The target was YobA, a protein from Escherichia coli, and the binder was an antibody Fv set against a patch of its loops and strands.

Target sequence: HAHLTHQYPAANAQVTAAPQAITLNFSEGVETGFSGAKITGPKNENIKTLPAKRNEQDQKQLIVPLADSLKPGTYTVDWHVVSVDGHKTKGHYTFSVK

Starting Fv: VH: QVQLVQSGAEVKKPGASVKVSCKAFGYTFTDYAIHWVRQAPGQGLEWVGWIIPEDGITRYAQKFQGRVTMTRDTSISTAYMELSRLRSDDTAVYYCARVASDIEGSALEYWGQGTMVTVSS VL: DIQMTQSPSSVSASVGDRVTIACQASQSIDDDLNWYQQRPGKAPQLLIYKASNLASGVPSRFSGSGSGTDFTLTINSLQPEDFATYYCQQDYSLPFTFGGGTKLEIK

Co-folded model of the target and the binder:
């Protein structure tokens, strides 16, 4: 079972530089074709992302590139992954841009 | 308690298809993927792919893409692997397997007894 | 795909011997390495998961070590029932890949 071990931005973090991507690290390798994240902005708007991809140097890291720079506010990340063994997990967390 | 029981041996001619079944016992079938692994006589193990029984999502090793189809019937807790356009080098024992329940990682703890598929001209 | 290279391909040893089997990955796979035992005519059985953890019911004479690219399986006091073929396997990324196997023959 893959579980989230680390994320950037971290849960409940306030970052001063808007990130170019959300990164999610898991306890197991992830299958990118059925893994991803939905990001909701401070006004409940859908934040545009590019297709999720796996880090070439870390098969346990999912990268969700952002299409545009994030404005100040609190963002909700709803993630879902399929691990390399076919197990599904999901979760959510928030972070803020100052 | 977890048990995987496979269908019987098959003899096929080149160009035919074979469908192997794997019936699961002792756990909630939809909670775990069913993996398929094959072994040619006197050779090593080769991962074929997996199916997620809950929604039928599959992943196949690239060399089988286009020839293998994995399906399931959740009402009878059974997974299937169909391999088409058979060749002599598809002769192998085909295993279904499931990952361990309570350990980290994706180790294949539970294995079916294997199904011998022989392809001869 | 991650290539798994196993050595030796076969080994002949006596009851009571200490046997070491090596497995090398073509890239770092962290500790995502499993070992299986397969008796003739039988399905593989899990021995070691995550490089060094014994699976349930596996005798303590079996041990595994390593991380990154280099891994070993050790049998500290070979018993007659250990006659089998041993496979390493990575579960770091798809496709899962296995080593070529090591056949252990008991003298």
């Amino acid at each position: 079972h893959a579980h989230l071990t680390h994320q950037y931005p971290a849960a409940n973090a306030q970052v001063t530089a808007a990130p170019q991507a959300i990164t999610l690290n898991f306890s197991e390798g992830v299958e990118t074709g059925f893994s991803g994240a939905k990001i909701t902005g401070p006004k409940n708007e859908n934040i545009k992302t590019l297709p999720a991809k796996r880090n070439e140097q870390d098969q346990k890291q999912l990268i969700v590139p952002l299409a545009d720079s994030l404005k100040p506010g609190t963002y909700t990340v709803d993630w879902h992954v399929v691990s390399v063994d076919g197990h599904k997990t999901k979760g959510h967390y928030t972070f803020s841009v100052k | 308690q977890v048990q995987l029981v496979q269908s019987g041996a098959e003899v096929k001619k080149p160009g035919a298809s074979v469908k192997v079944s794997c019936k699961a016992f002792g756990y909630t079938f939809t909670d775990y993927a069913i993996h398929w692994v094959r072994q040619a006589p006197g050779q090593g193990l080769e991962w074929v792919g997996w199916i997620i029984p809950e929604d039928g999502i599959t992943r196949y090793a690239q060399k089988f893409q286009g020839r293998v189809t994995m399906t399931r019937d959740t009402s009878i807790s059974t997974a299937y692997m169909e391999l088409s356009r058979l060749r002599s080098d598809d002769t192998a024992v085909y295993y279904c397997a499931r990952v361990a329940s309570d350990i980290e990682g994706s180790a294949l703890e539970y294995w079916g007894q294997g199904t011998m598929v022989t392809v001869s001209s | 795909d991650i290539q798994m290279t196993q050595s030796p391909s076969s080994v002949s040893a006596s009851v009571g011997d200490r046997v070491t089997i090596a497995c090398q990955a073509s890239q770092s796979i962290d500790d995502d390495l499993n070992w299986y035992q397969q008796r003739p005519g039988k399905a593989p059985q899990l021995l070691i998961y995550k490089a060094s953890n014994l699976a349930s019911g596996v005798p303590s004479r079996f041990s595994g070590s390593g991380s990154g690219t280099d891994f070993t399986l050790t049998i500290n006091s070979l018993q007659p029932e250990d006659f089998a073929t041993y496979y390493c396997q990575q579960d770091y990324s798809l496709p899962f890949t296995f080593g070529g196997g090591t056949k252990l023959e008991i003298k």

The site included YobA's V82 to K88 segment, with E31, F34, Q59 and K60 nearby. Numbering runs sequentially along each chain rather than by an antibody scheme, and residues without a chain label are YobA's. All structures and binding effects here were model predictions, and experiments might show something different.

## Trial 1: Two rings and a leucine

The first swaps were heavy-chain Y32->F and light-chain L94->T/F96->W. The tyrosine had touched H1, the leucine V84, and the phenylalanine V84 and D85. The calculation favored the trio, which became the incumbent.

Heavy-chain F32 lay against H87, and light-chain W96 covered V84 and D85. Light-chain T94 kept the V84 contact and added a hydrogen bond to E31. That bond and the broader ring plausibly outweighed lost packing by heavy-chain R59 and V99, though no swap was isolated.

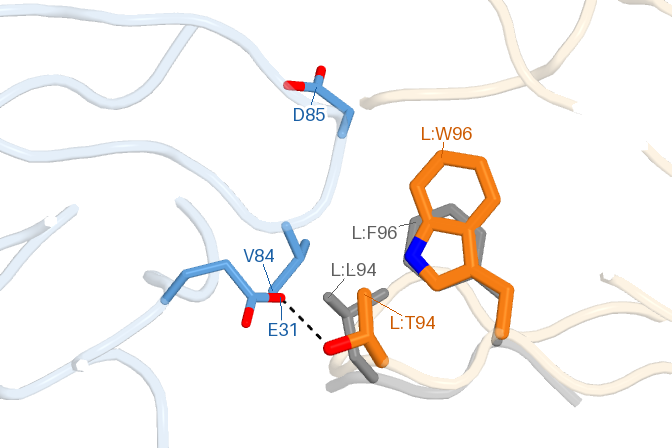
Light-chain L94->T/F96->W beside E31, V84 and D85, with old side chains gray, new ones orange and target residues blue. Throughout, dashed lines are the polar contacts of just the one model drawn; a bond that most other predictions lack is treated as absent in the text.

## Trial 2: Around K60 and V84

Light-chain D30->S/T94->N/W96->F changed a salt-bridge partner of K60, the threonine bonded to E31, and the ring over V84 and D85. The result was slightly disfavored. The asparagine bonded to both E31 and the V84 backbone, but the serine only grazed K60. The missing bridge or smaller ring may have tipped the balance.

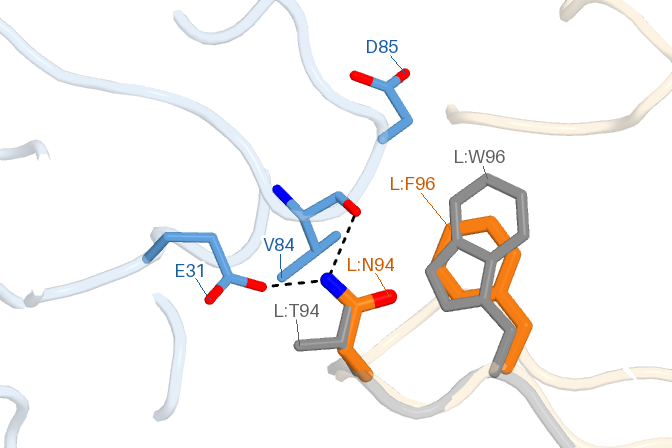
Light-chain T94->N/W96->F with target E31, V84 and D85.

## Trial 3: Facing Q59 and K60

In light-chain Q27->T/D32->Q/Y92->H, the original glutamine had brushed Q59, the aspartate had paired with K60, and the tyrosine had rested on both while bonding to the Q59 backbone. The calculation strongly disfavored this set. No reliable binding arrangement emerged, perhaps because two holds on one loop were altered together.

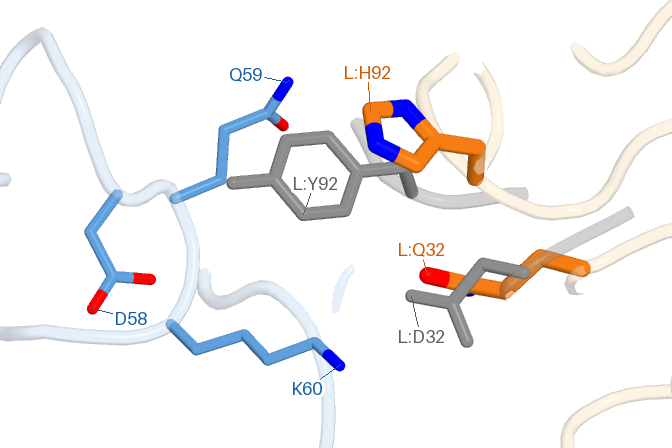
Light-chain D32->Q/Y92->H near target D58, Q59 and K60.

## Trial 4: Aliphatic side chains

Heavy-chain I57->L and light-chain S93->V replaced residues lying against F34 and Q59, respectively. This pair was favored and carried forward. Both new side chains kept the same partners, so the contacts did not explain the gain.

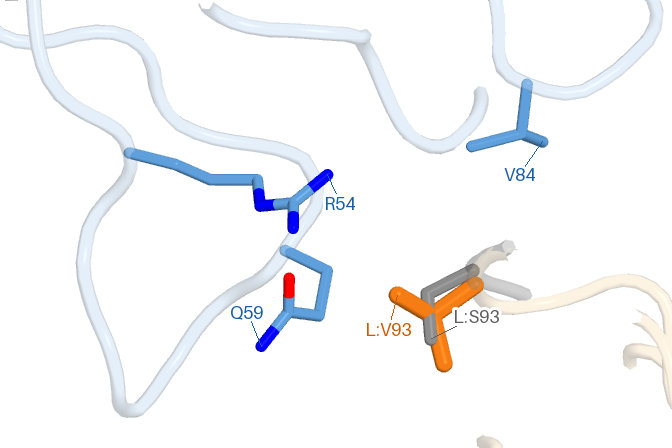
Light-chain S93->V among target R54, Q59 and V84.

## Trial 5: Two hydroxyls and a leucine

Heavy-chain F32->Y came with light-chain A55->L/V93->S. The phenylalanine had touched H87, the valine Q59, and the alanine nothing consistently. The calculation had no clear preference, and the incumbent stayed. The tyrosine and serine made only glancing contacts, and heavy-chain E54 lost its bridge to K88, suggesting some tolerance at these positions.

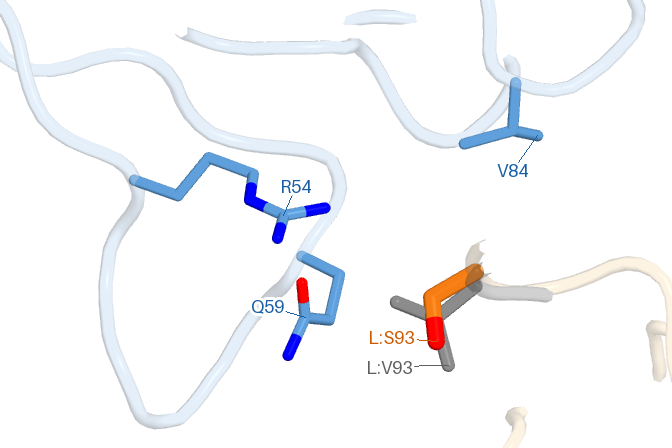
Light-chain V93->S beside target R54, Q59 and V84.

## Trial 6: Three starting residues revisited

Heavy-chain L57->I and light-chain V93->S/W96->F altered the contacts with F34, Q59 and the V84–D85 pair, in that order. The combination was disfavored.

All three kept their partners, but hydrogen bonds disappeared between heavy-chain S106 and E28 and between light-chain Y92 and Q59. Since the serine had been tolerated in trial 5, the other swaps were likelier causes. Trial 2 had also slipped with the smaller ring.

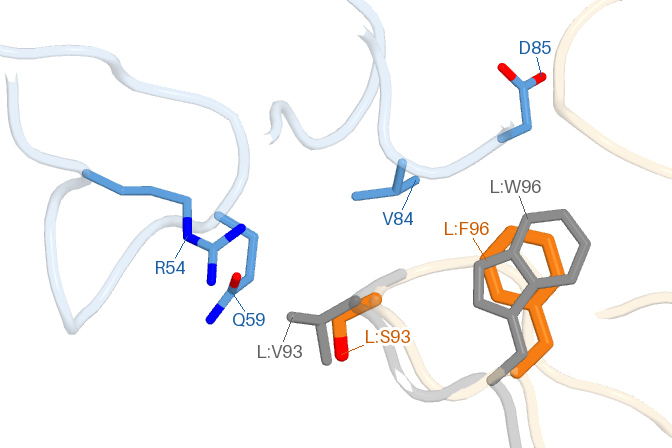
Light-chain V93->S/W96->F with target R54, Q59, V84 and D85.

## Trial 7: The interface tryptophans

Next came heavy-chain F32->Y/W50->R and light-chain W96->F. Heavy-chain W50 had spanned V82, D85 and G86 and bonded to the V84 backbone, while the other rings had met H87 and the V84–D85 pair. The variant was heavily disfavored and could not be placed with confidence. I suspected the arginine, a flexible, charged substitute for a flat indole, because the other swaps had appeared in milder outcomes.

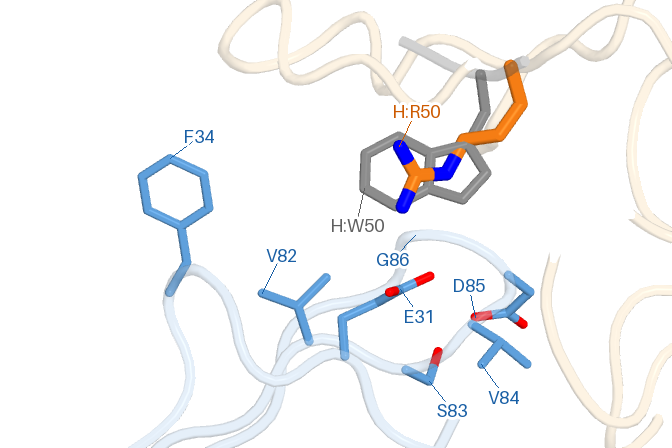
Heavy-chain W50->R beside target E31, F34 and V82 through G86.

## Trial 8: Smaller side chains

Heavy-chain E104->G removed a glutamate with no regular partner, while light-chain V93->S again changed a neighbor of Q59. The calculation was essentially indifferent, leaving the incumbent in place. The glycine skimmed E28 and the serine still met Q59, so little had changed at the interface.

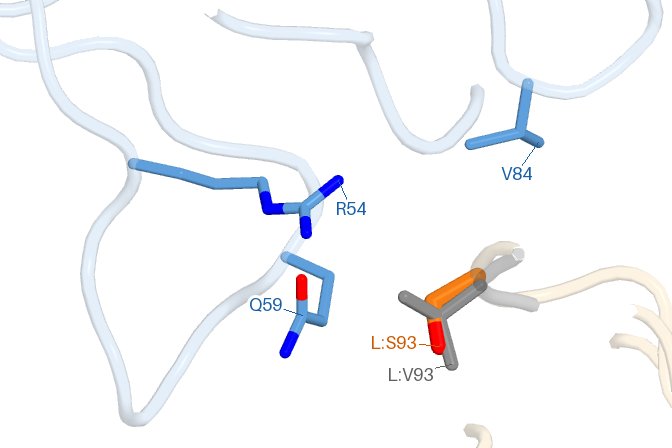
Light-chain V93->S near target R54, Q59 and V84.

## Trial 9: Outside the contact patch

Heavy-chain E104->P/E109->L and light-chain A55->L involved three residues without lasting target contacts. Neither favored nor disfavored, they were not kept. Their replacements also stayed clear of YobA, although heavy-chain F32 gained contact with H1 and light-chain V93 lost Q59.

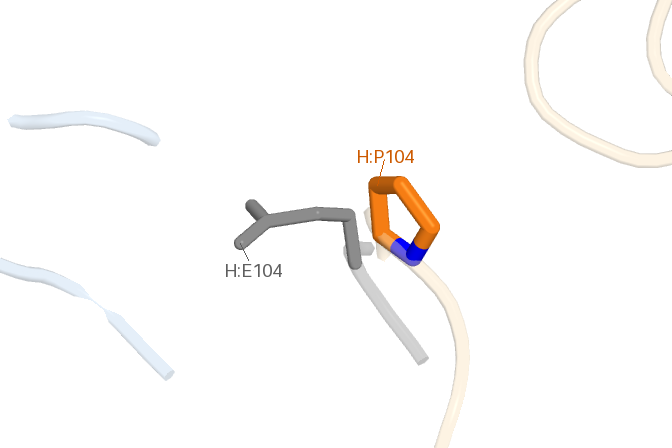
Heavy-chain E104->P, with no target residue near enough to draw.

## Trial 10: The first heavy-chain loop

Heavy-chain F32->H/A33->N/H35->R replaced the residues against H87, G86 and D85, including a histidine bonded to the D85 backbone. The calculation disfavored this by a wide margin and gave no dependable pose. Larger side chains at heavy-chain 33 and 35 may have crowded the target's backbone.

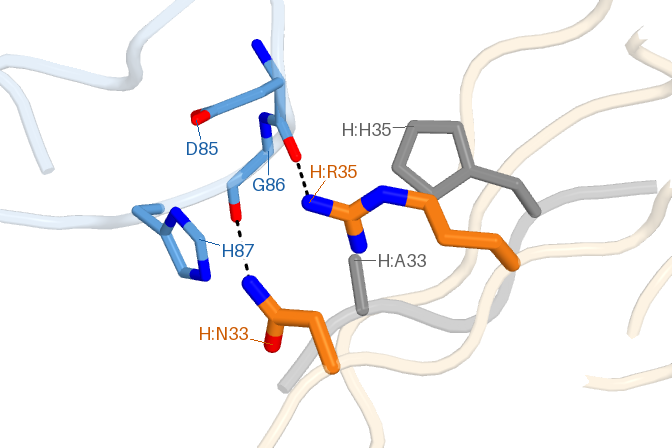
Heavy-chain A33->N/H35->R with target D85, G86 and H87.

## Trial 11: Opposite G86 and Q59

Heavy-chain A33->H accompanied light-chain Y92->Q/V93->T. The alanine had sat against G86, the tyrosine against Q59 and K60, and the valine against Q59. These swaps were strongly disfavored, and the Fv's placement became uncertain. Either added bulk facing the glycine or loss of the tyrosine ring could have been responsible.

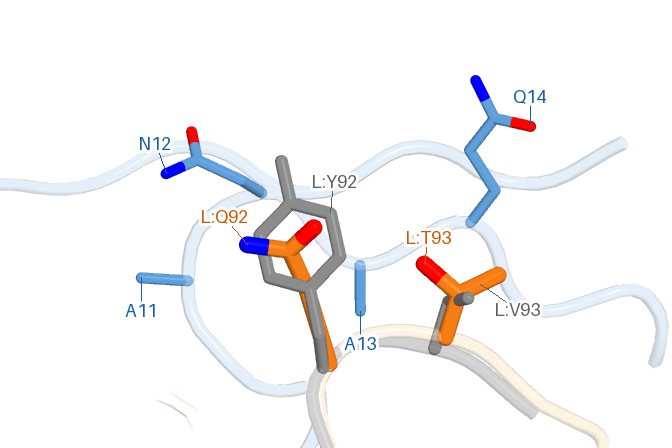
Light-chain Y92->Q/V93->T near target A11 through Q14, with the old binder overlaid on the new pose.

## Trial 12: Polar residues by the V84 loop

Heavy-chain I52->N and light-chain W96->R exchanged an isoleucine touching G86 and K88 and the tryptophan covering V84 and D85. The calculation disfavored the pair.

The asparagine bonded to the G86 backbone, but the arginine scarcely reached V84 or D85. Heavy-chain W50 lost its backbone bond and D85 contact, and heavy-chain E54 its salt bridge. One new hydrogen bond apparently could not repay those losses.

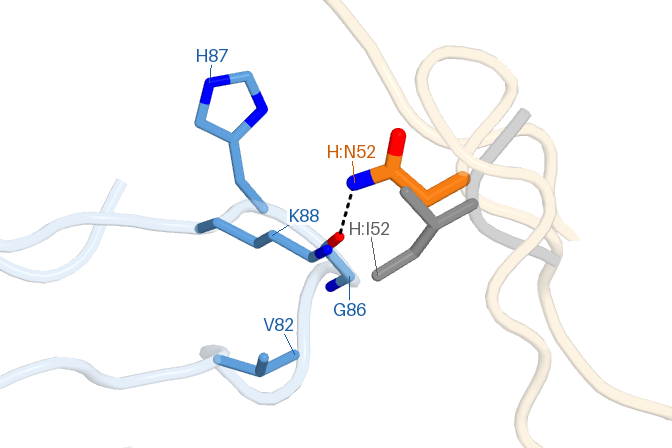
Heavy-chain I52->N beside target V82, G86, H87 and K88.

## Trial 13: An aromatic on each chain

Heavy-chain W50->S and light-chain Y92->N/V93->L changed the indole lying across V82 to G86 and two neighbors of Q59. The design was sharply disfavored, with no trustworthy docking. Removing two broad rings probably cost too much packing, though their shares could not be separated.

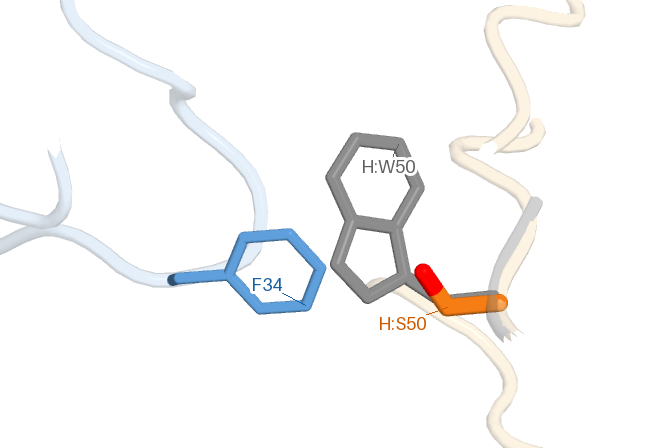
Heavy-chain W50->S near target F34, with the old binder superimposed on the new pose.

## Trial 14: Three acidic residues

Heavy-chain E104->P joined light-chain D30->R/D91->S. The glutamate had lacked a steady partner, light-chain D30 had paired with K60, and light-chain D91 had grazed V84. Slightly favored by the calculation, this became the incumbent.

The arginine formed a salt bridge with D58, exploiting a loop that offered both charges. The serine still only grazed V84, the proline made no steady contact, and light-chain V93 lost Q59. The new pairing may have helped, but it was not tested alone.

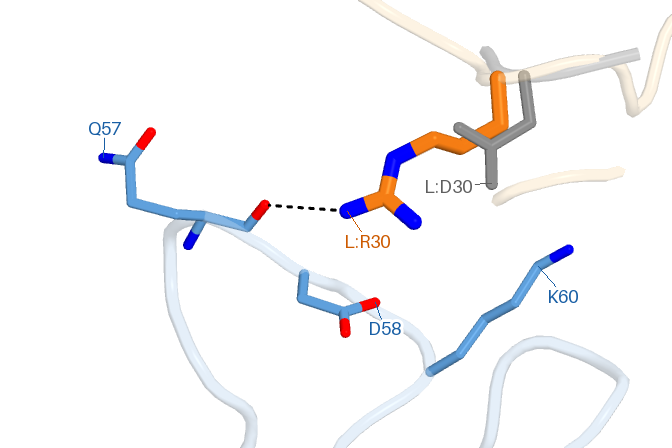
Light-chain D30->R with target Q57, D58 and K60.

## What the predictions favored

The best design came from trial 14, carrying heavy-chain Y32->F/I57->L/E104->P and light-chain D30->R/D91->S/S93->V/L94->T/F96->W. It was strongly favored over the start, with moderate confidence in its predicted interface.

Final Fv: VH: QVQLVQSGAEVKKPGASVKVSCKAFGYTFTDFAIHWVRQAPGQGLEWVGWIIPEDGLTRYAQKFQGRVTMTRDTSISTAYMELSRLRSDDTAVYYCARVASDIPGSALEYWGQGTMVTVSS VL: DIQMTQSPSSVSASVGDRVTIACQASQSIRDDLNWYQQRPGKAPQLLIYKASNLASGVPSRFSGSGSGTDFTLTINSLQPEDFATYYCQQSYVTPWTFGGGTKLEIK

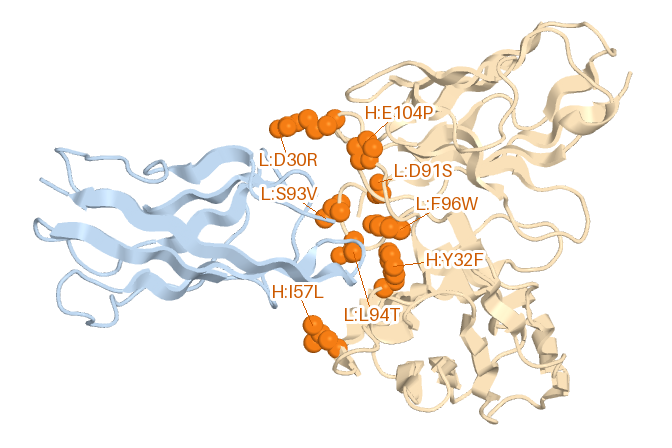
The final complex, with YobA pale blue, the Fv pale orange and side chains differing from the start as orange spheres.

The predictions favored enclosing YobA's V84–G86 loop with broad rings at heavy-chain W50 and light-chain W96, nonpolar heavy-chain I52, and small heavy-chain A33. Heavy-chain H35 and S106 supplied hydrogen bonds to D85.

Around that center, the preferred design placed heavy-chain L57 on F34, light-chain Y92 across Q59 and K60, and light-chain T94 in reach of E31. Charges were matched by heavy-chain E54 and D55 at K88, heavy-chain R59 at E31, light-chain D32 at K60 and, more tentatively, light-chain R30 at D58.

Because every trial combined swaps, the cautions remained inferences. The predictions argued against arginine facing V84 and D85, extra bulk opposite G86, and giving up heavy-chain W50 or light-chain Y92.